Designing a minibinder against a Hyphomicrobiales acylphosphatase

A tryptophan stands out at this site on a Hyphomicrobiales acylphosphatase, where a helix rich in charged residues runs beside strands bearing hydrophobic side chains.

Target: MSDLLTIHVLIEGRVQGVGYRAWCADEAIARDLSGWVRNLKSGAVEAVFSGNKETVSDMLDAVWHGPRFARVRTVNELDVVEPSNGSFEIRDTA

Starting 66-residue binder: SYDALYRELAPHLSEEDQRIARGILRRGERFPPEEHLRHSLQFARRFFSRRETAIFERLFRKHVGQ

Here is the predicted structure of the unmutated complex.
Amino acid sequence: MSDLLTIHVLIEGRVQGVGYRAWCADEAIARDLSGWVRNLKSGAVEAVFSGNKETVSDMLDAVWHGPRFARVRTVNELDVVEPSNGSFEIRDTA
Amino acid sequence: SYDALYRELAPHLSEEDQRIARGILRRGERFPPEEHLRHSLQFARRFFSRRETAIFERLFRKHVGQ
């Protein structure tokens, strides 16, 4: 539990229909992060990352980049959520 | 300036937290200064203690927010 950080973010821009969720899951898994990612009906992507503090910070840099055809306009923190501690998941659209 | 902010902030943070602060500031640079502070504080509150976050905000206002 030491050094575990959980962050909950809303990712806005051209982020749906561009492979964002699959890319995000791959990047999170490669970094040994737990959490999940999903599309929202608003057009945004919502994600939770749990893991090592510095790794979560590096993941935020990746999130701003996104996959090839994504155009991320903003990344903002959402309300605090409970830590994740399993495999990184892609969740159903909400 | 952002360089002056970072130089004065760094002694208050561990080396790991210095790298995290650099990331927070870099990601916020795409915004005008007043929006940058608001954007960066949301992440600083998650990564740093309350004391470190207060120092971050004070030094940001001192070196950038004027």
């Amino acid at each position: 539990m030491s050094d575990l950080l959980t962050i909950h973010v809303l990712i806005e821009g051209r982020v749906q229909g561009v492979g964002y969720r699959a890319w995000c899951a791959d990047e999170a898994i490669a970094r040994d992060l737990s959490g999940w990612v999903r599309n929202l009906k608003s057009g945004a992507v919502e994600a939770v990352f749990s893991g090592n503090k510095e790794t979560v910070s590096d993941m935020l840099d990746a999130v701003w980049h996104g996959p090839r055809f994504a155009r991320v306009r903003t990344v903002n923190e959402l309300d605090v959520v409970e830590p994740s501690n399993g495999s990184f998941e892609i969740r159903d659209t909400a | 300036s952002y360089d002056a902010l970072y130089r004065e902030l760094a002694p208050h943070l561990s080396e790991e937290d210095q790298r995290i602060a650099r990331g927070i500031l870099r990601r916020g640079e795409r915004f005008p200064p007043e929006e940058h502070l608001r954007h960066s504080l949301q992440f600083a509150r998650r990564f740093f203690s309350r004391r470190e976050t207060a120092i971050f905000e004070r030094l940001f206002r001192k070196h950038v927010g004027q």

All structures and binding effects here are computed, and none is measured. Each variant is made from the current lead, initially the starting binder, and compared with it. Residues belong to the binder unless marked as the target's.

1. What do E16Y and R30V do? Prediction: A large loss. E16 lies against the like-charged target E54, and R30 rests on target W64. The variant has no reliable pose, so neither replacement can be singled out.

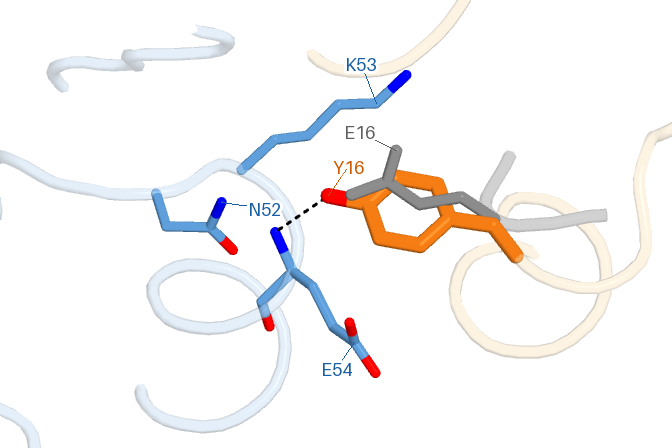
E16Y beside target N52, K53 and E54, with the old side chain gray, the new one orange and target residues blue. Dashes in these pictures mark polar contacts in a single prediction; the description keeps to bonds found in a majority of the models.

2. How do E16V and R46L fare? Prediction: The variant ranks better and becomes the current lead. Valine keeps the contact with target E54 without the negative charge. R46 touches target I7, E77 and V80, whereas leucine touches only E77 and gives up the salt bridge to it. Relief of repulsion may outweigh those losses, though the replacements are not tested separately.

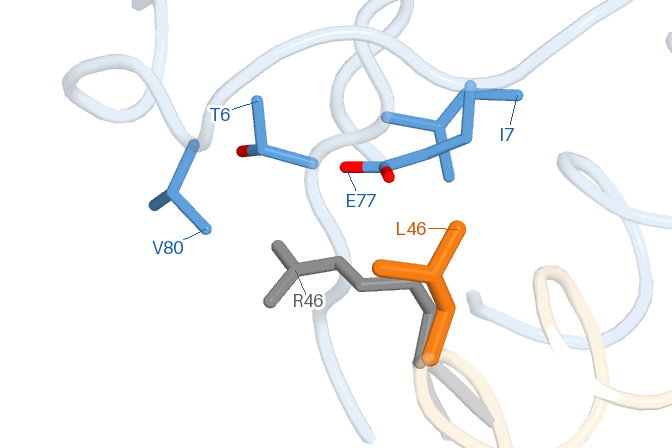
R46L with target T6, I7, E77 and V80.

3. What follows from F47I? Prediction: Computed binding goes down sharply. F47, on helix 3, nestles among target L5, K53, V56, S57 and L60, with a backbone hydrogen bond to K53. Isoleucine reaches only target S57 and L60, and the binder shifts. The shorter, branched side chain probably cannot fill the ring's space.

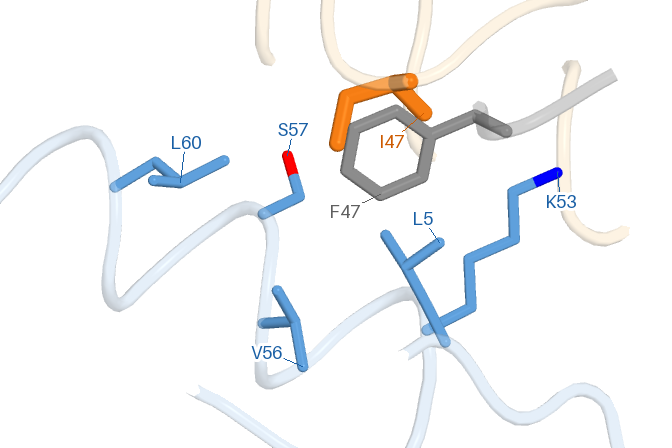
F47I among target L5, K53, V56, S57 and L60.

4. What about Q42K with F47K? Prediction: The pair ranks far worse, with no dependable placement. In the current lead, Q42 hydrogen-bonds to target N76 and the backbone of target E77. Lysine may disturb those bonds, while at position 47 it would bring charge into a largely hydrophobic patch.

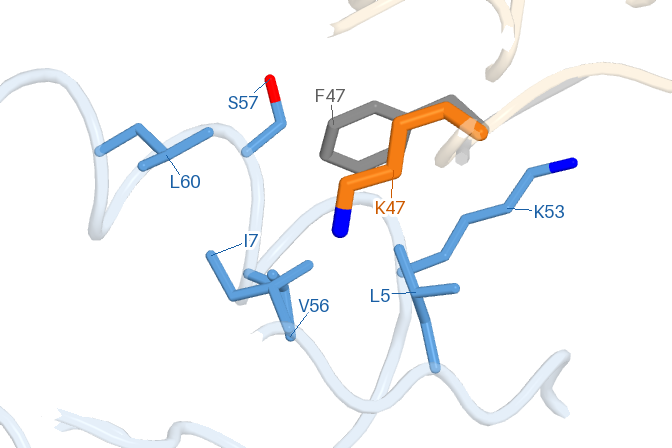
F47K overlaid on the earlier pose, with target L5, I7, K53, V56, S57 and L60.

5. How do D17W and I20Q affect binding? Prediction: They are expected to weaken it greatly. On helix 2, D17 forms a salt bridge with target K53, and I20 lies against target K53, E54 and S57. The variant's pose is uncertain, but losing both the charge pair and a hydrophobic side chain is a plausible cause.

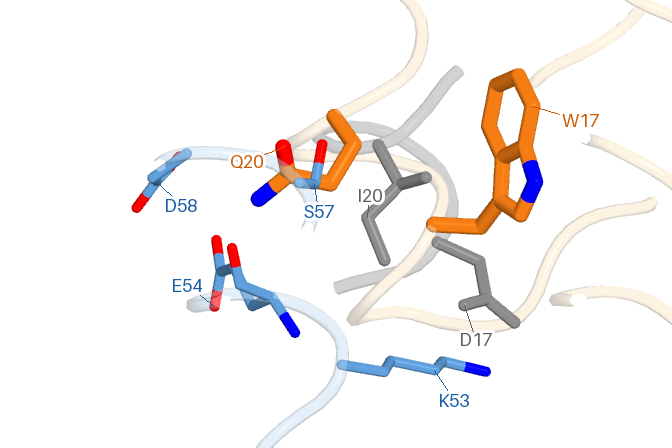
D17W and I20Q overlaid on the earlier pose, with target K53, E54, S57 and D58.

6. Where do R30T and F31L rank? Prediction: Worse than the current lead. R30 and the loop residue F31 both lean on target W64, and neither replacement keeps a steady contact with the target. A long arginine and an aromatic ring probably cover the broad indole better than these smaller side chains.

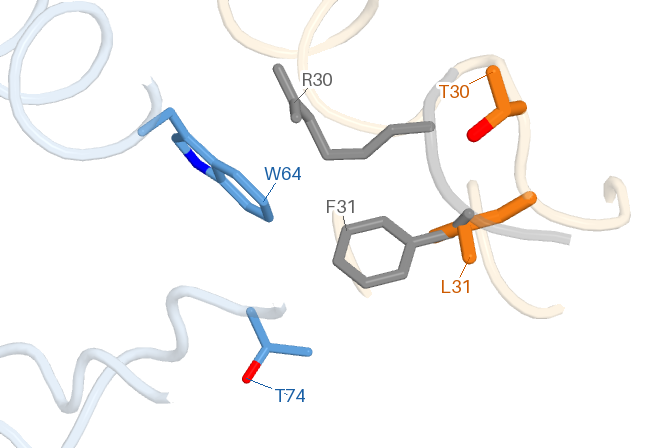
R30T and F31L near target W64 and T74.

7. What does R27K do? Prediction: A large loss. Lysine retains arginine's contacts with target L60, D61 and W64, including the salt bridge to D61, but lacks its hydrogen bond to the backbone of target S57. R26 also loses its bridge to target D61. Charge alone seems insufficient here, perhaps because arginine's forked tip can reach several partners at once.

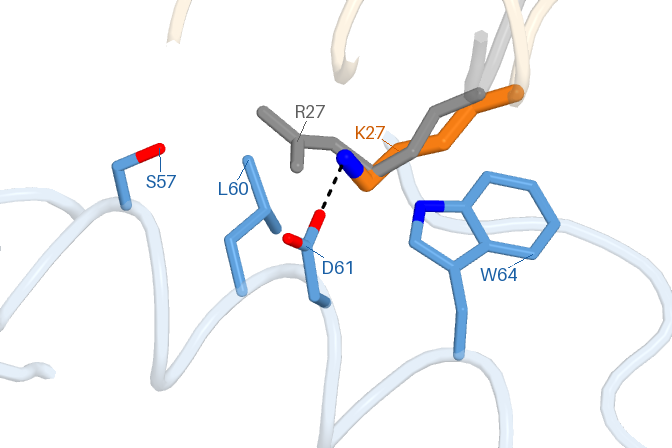
R27K with target S57, L60, D61 and W64.

8. How do R19W and I20T compare? Prediction: They rank far worse, and no clear binding arrangement emerges. Tryptophan cannot make R19's salt bridge to target E54. Threonine offers less hydrophobic surface than I20 to target K53, E54 and S57. Either change could be responsible.

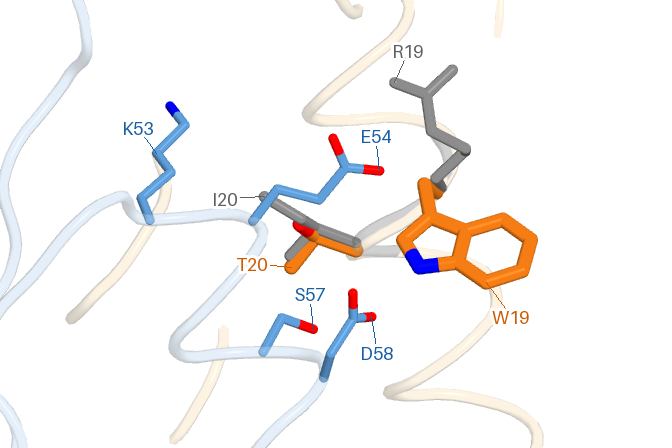
R19W and I20T overlaid on the earlier pose, with target K53, E54, S57 and D58.

9. What comes of H39F with F47Q? Prediction: Computed binding falls steeply, leaving the pose unresolved. Phenylalanine lacks the ring nitrogens that suit H39 to hydrogen-bonding with the backbone of target V75. Glutamine puts a polar amide in place of the F47 ring, probably a poor match for target L5, V56 and L60.

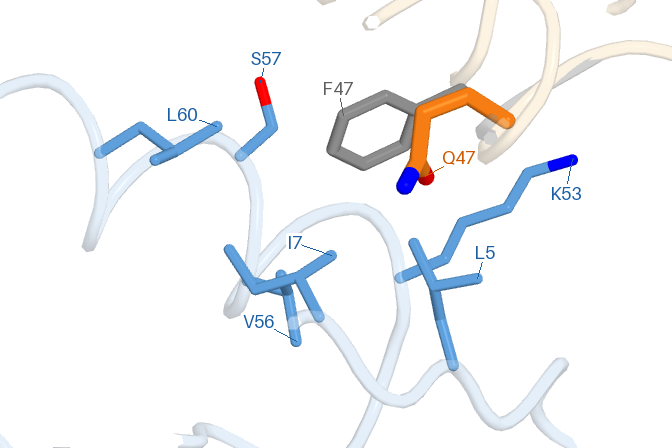
F47Q overlaid on the earlier pose, with target L5, I7, K53, V56, S57 and L60.

10. What is the effect of E29Q? Prediction: A gain, and this variant becomes the current lead. Neither side chain touches the target steadily, although F43 picks up contacts with target V9 and E77. Removing a negative charge may help near an acidic surface, but direct contacts do not explain the result.

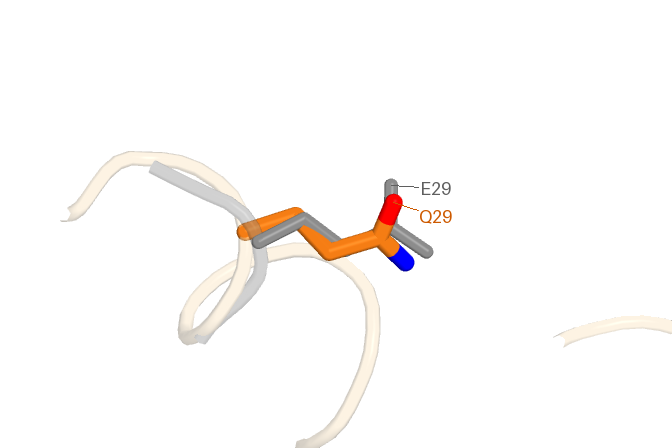
E29Q, with no target residue close enough to draw.

11. How does D17E fare? Prediction: It ranks worse. Glutamate keeps the charge, yet the salt bridge to target K53 disappears and no steady contact replaces it. The extra methylene may carry the carboxylate out of position.

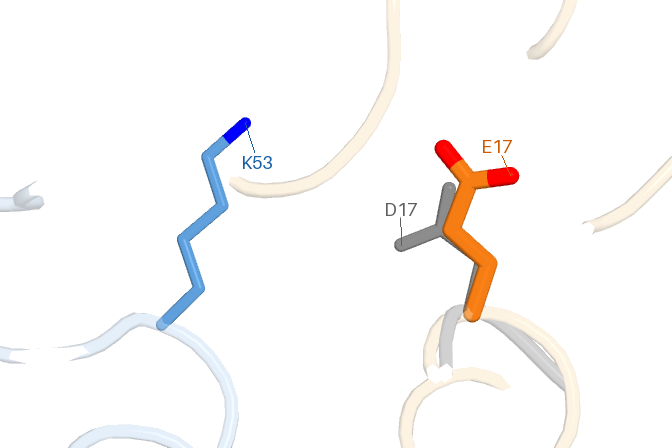
D17E beside target K53.

12. What happens with F31H and F43S? Prediction: Computed binding goes up, and both replacements join the current lead. Histidine preserves F31's contacts with target W64 and T74. Serine trades F43's packing against target V9, L60 and E77 for a hydrogen bond to E77. R27 gains a salt bridge to that same glutamate, while Q42 loses its bond to target N76. The small serine may make room for this polar network, but its effect is not isolated.

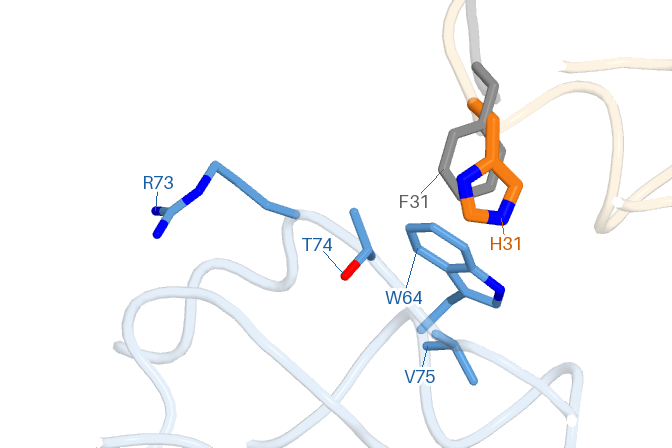
F31H with target W64, R73, T74 and V75.

13. What do I20W and R30L bring? Prediction: A large loss. W20 still meets target K53, E54 and S57, and L30 still meets target W64. However, V16 and R19 stop packing against target E54, and D17 loses its bridge to target K53. The bulky tryptophan may push this stretch of helix away, though R30L could contribute.

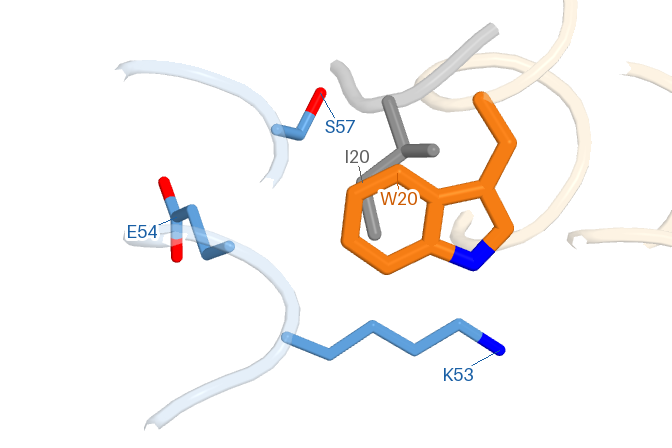
I20W against target K53, E54 and S57.

14. What about R27Y with R30L? Prediction: Very harmful, with no trustworthy pose. R27 now hydrogen-bonds to target S57 and forms salt bridges with target D61 and E77, a network that neutral tyrosine cannot reproduce. That loss may dominate, but R30L also alters a neighbour of target W64.

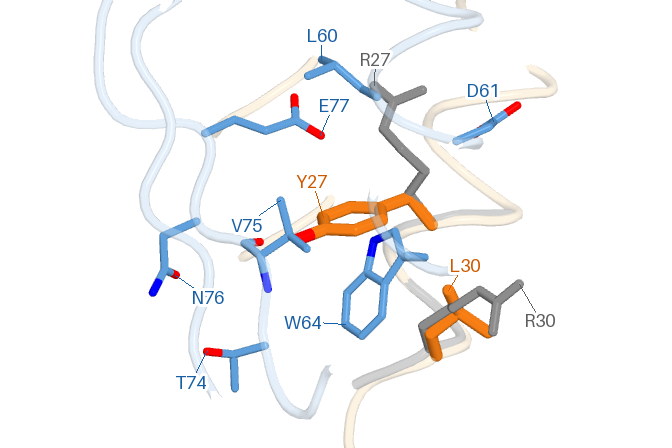
R27Y and R30L overlaid on the earlier pose, with target L60, D61, W64 and T74 through E77.

15. Where do Q42E and F47Q rank? Prediction: Far worse, and the binder cannot be placed reliably. Q42 hydrogen-bonds to the backbone of target E77, so glutamate here would bring like charges together. F47Q again removes the ring from beside target L5, I7 and L60. Both may count against the variant.

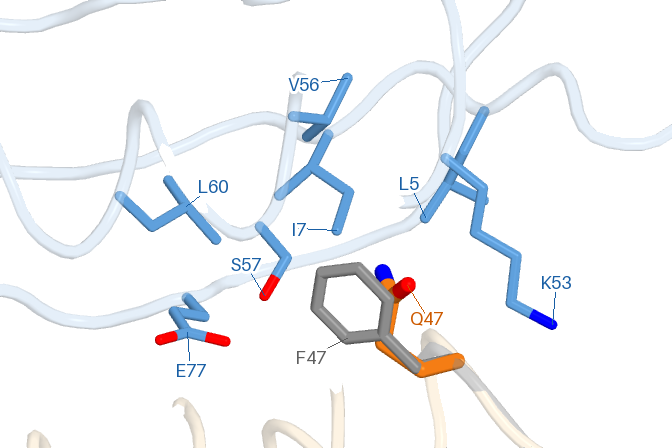
F47Q overlaid on the earlier pose, with target L5, I7, K53, V56, S57, L60 and E77.

16. How do R27K and F47D act together? Prediction: They greatly weaken modelled binding, and no convincing complex forms. R27K alone already ranks far worse in variant 7, where the bond to target S57 is lost. Aspartate would also put a short, charged side chain where F47 meets hydrophobic target residues, probably adding to the cost.

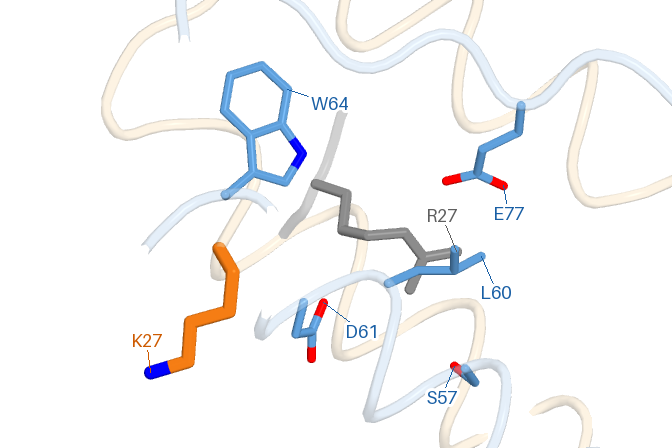
R27K overlaid on the earlier pose, with target S57, L60, D61, W64 and E77.

The best design overall is variant 12, which carries E16V, E29Q, F31H, F43S and R46L. It ranks far better than the start, and its interface is predicted with confidence.

Final binder: SYDALYRELAPHLSEVDQRIARGILRRGQRHPPEEHLRHSLQSARLFFSRRETAIFERLFRKHVGQ

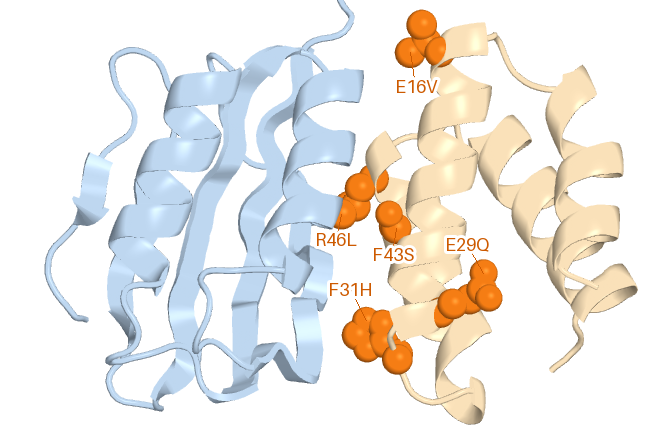
The final complex, with the target pale blue, the binder pale orange and side chains that differ from the start as orange spheres.

The predictions favor a binder with two anchors. One is phenylalanine at 47, set among target L5, I7, K53, S57 and L60. The other is arginine at 27, linking target S57, D61 and E77. Along the target helix, they favor keeping D17 and R19 opposite target K53 and E54, with the moderately sized hydrophobic I20 alongside. R30 and an aromatic ring at 31 suit target W64.

The favored design also has neutral residues at 16 and 29, and meets target E77 with Q42, S43 and L46, although the gains at 16, 31, 43 and 46 come only from paired replacements. The predictions argue against smaller or polar residues at 47, extra bulk or polarity at 20, and even the conservative replacements R27K and D17E, where shape appears to matter along with charge.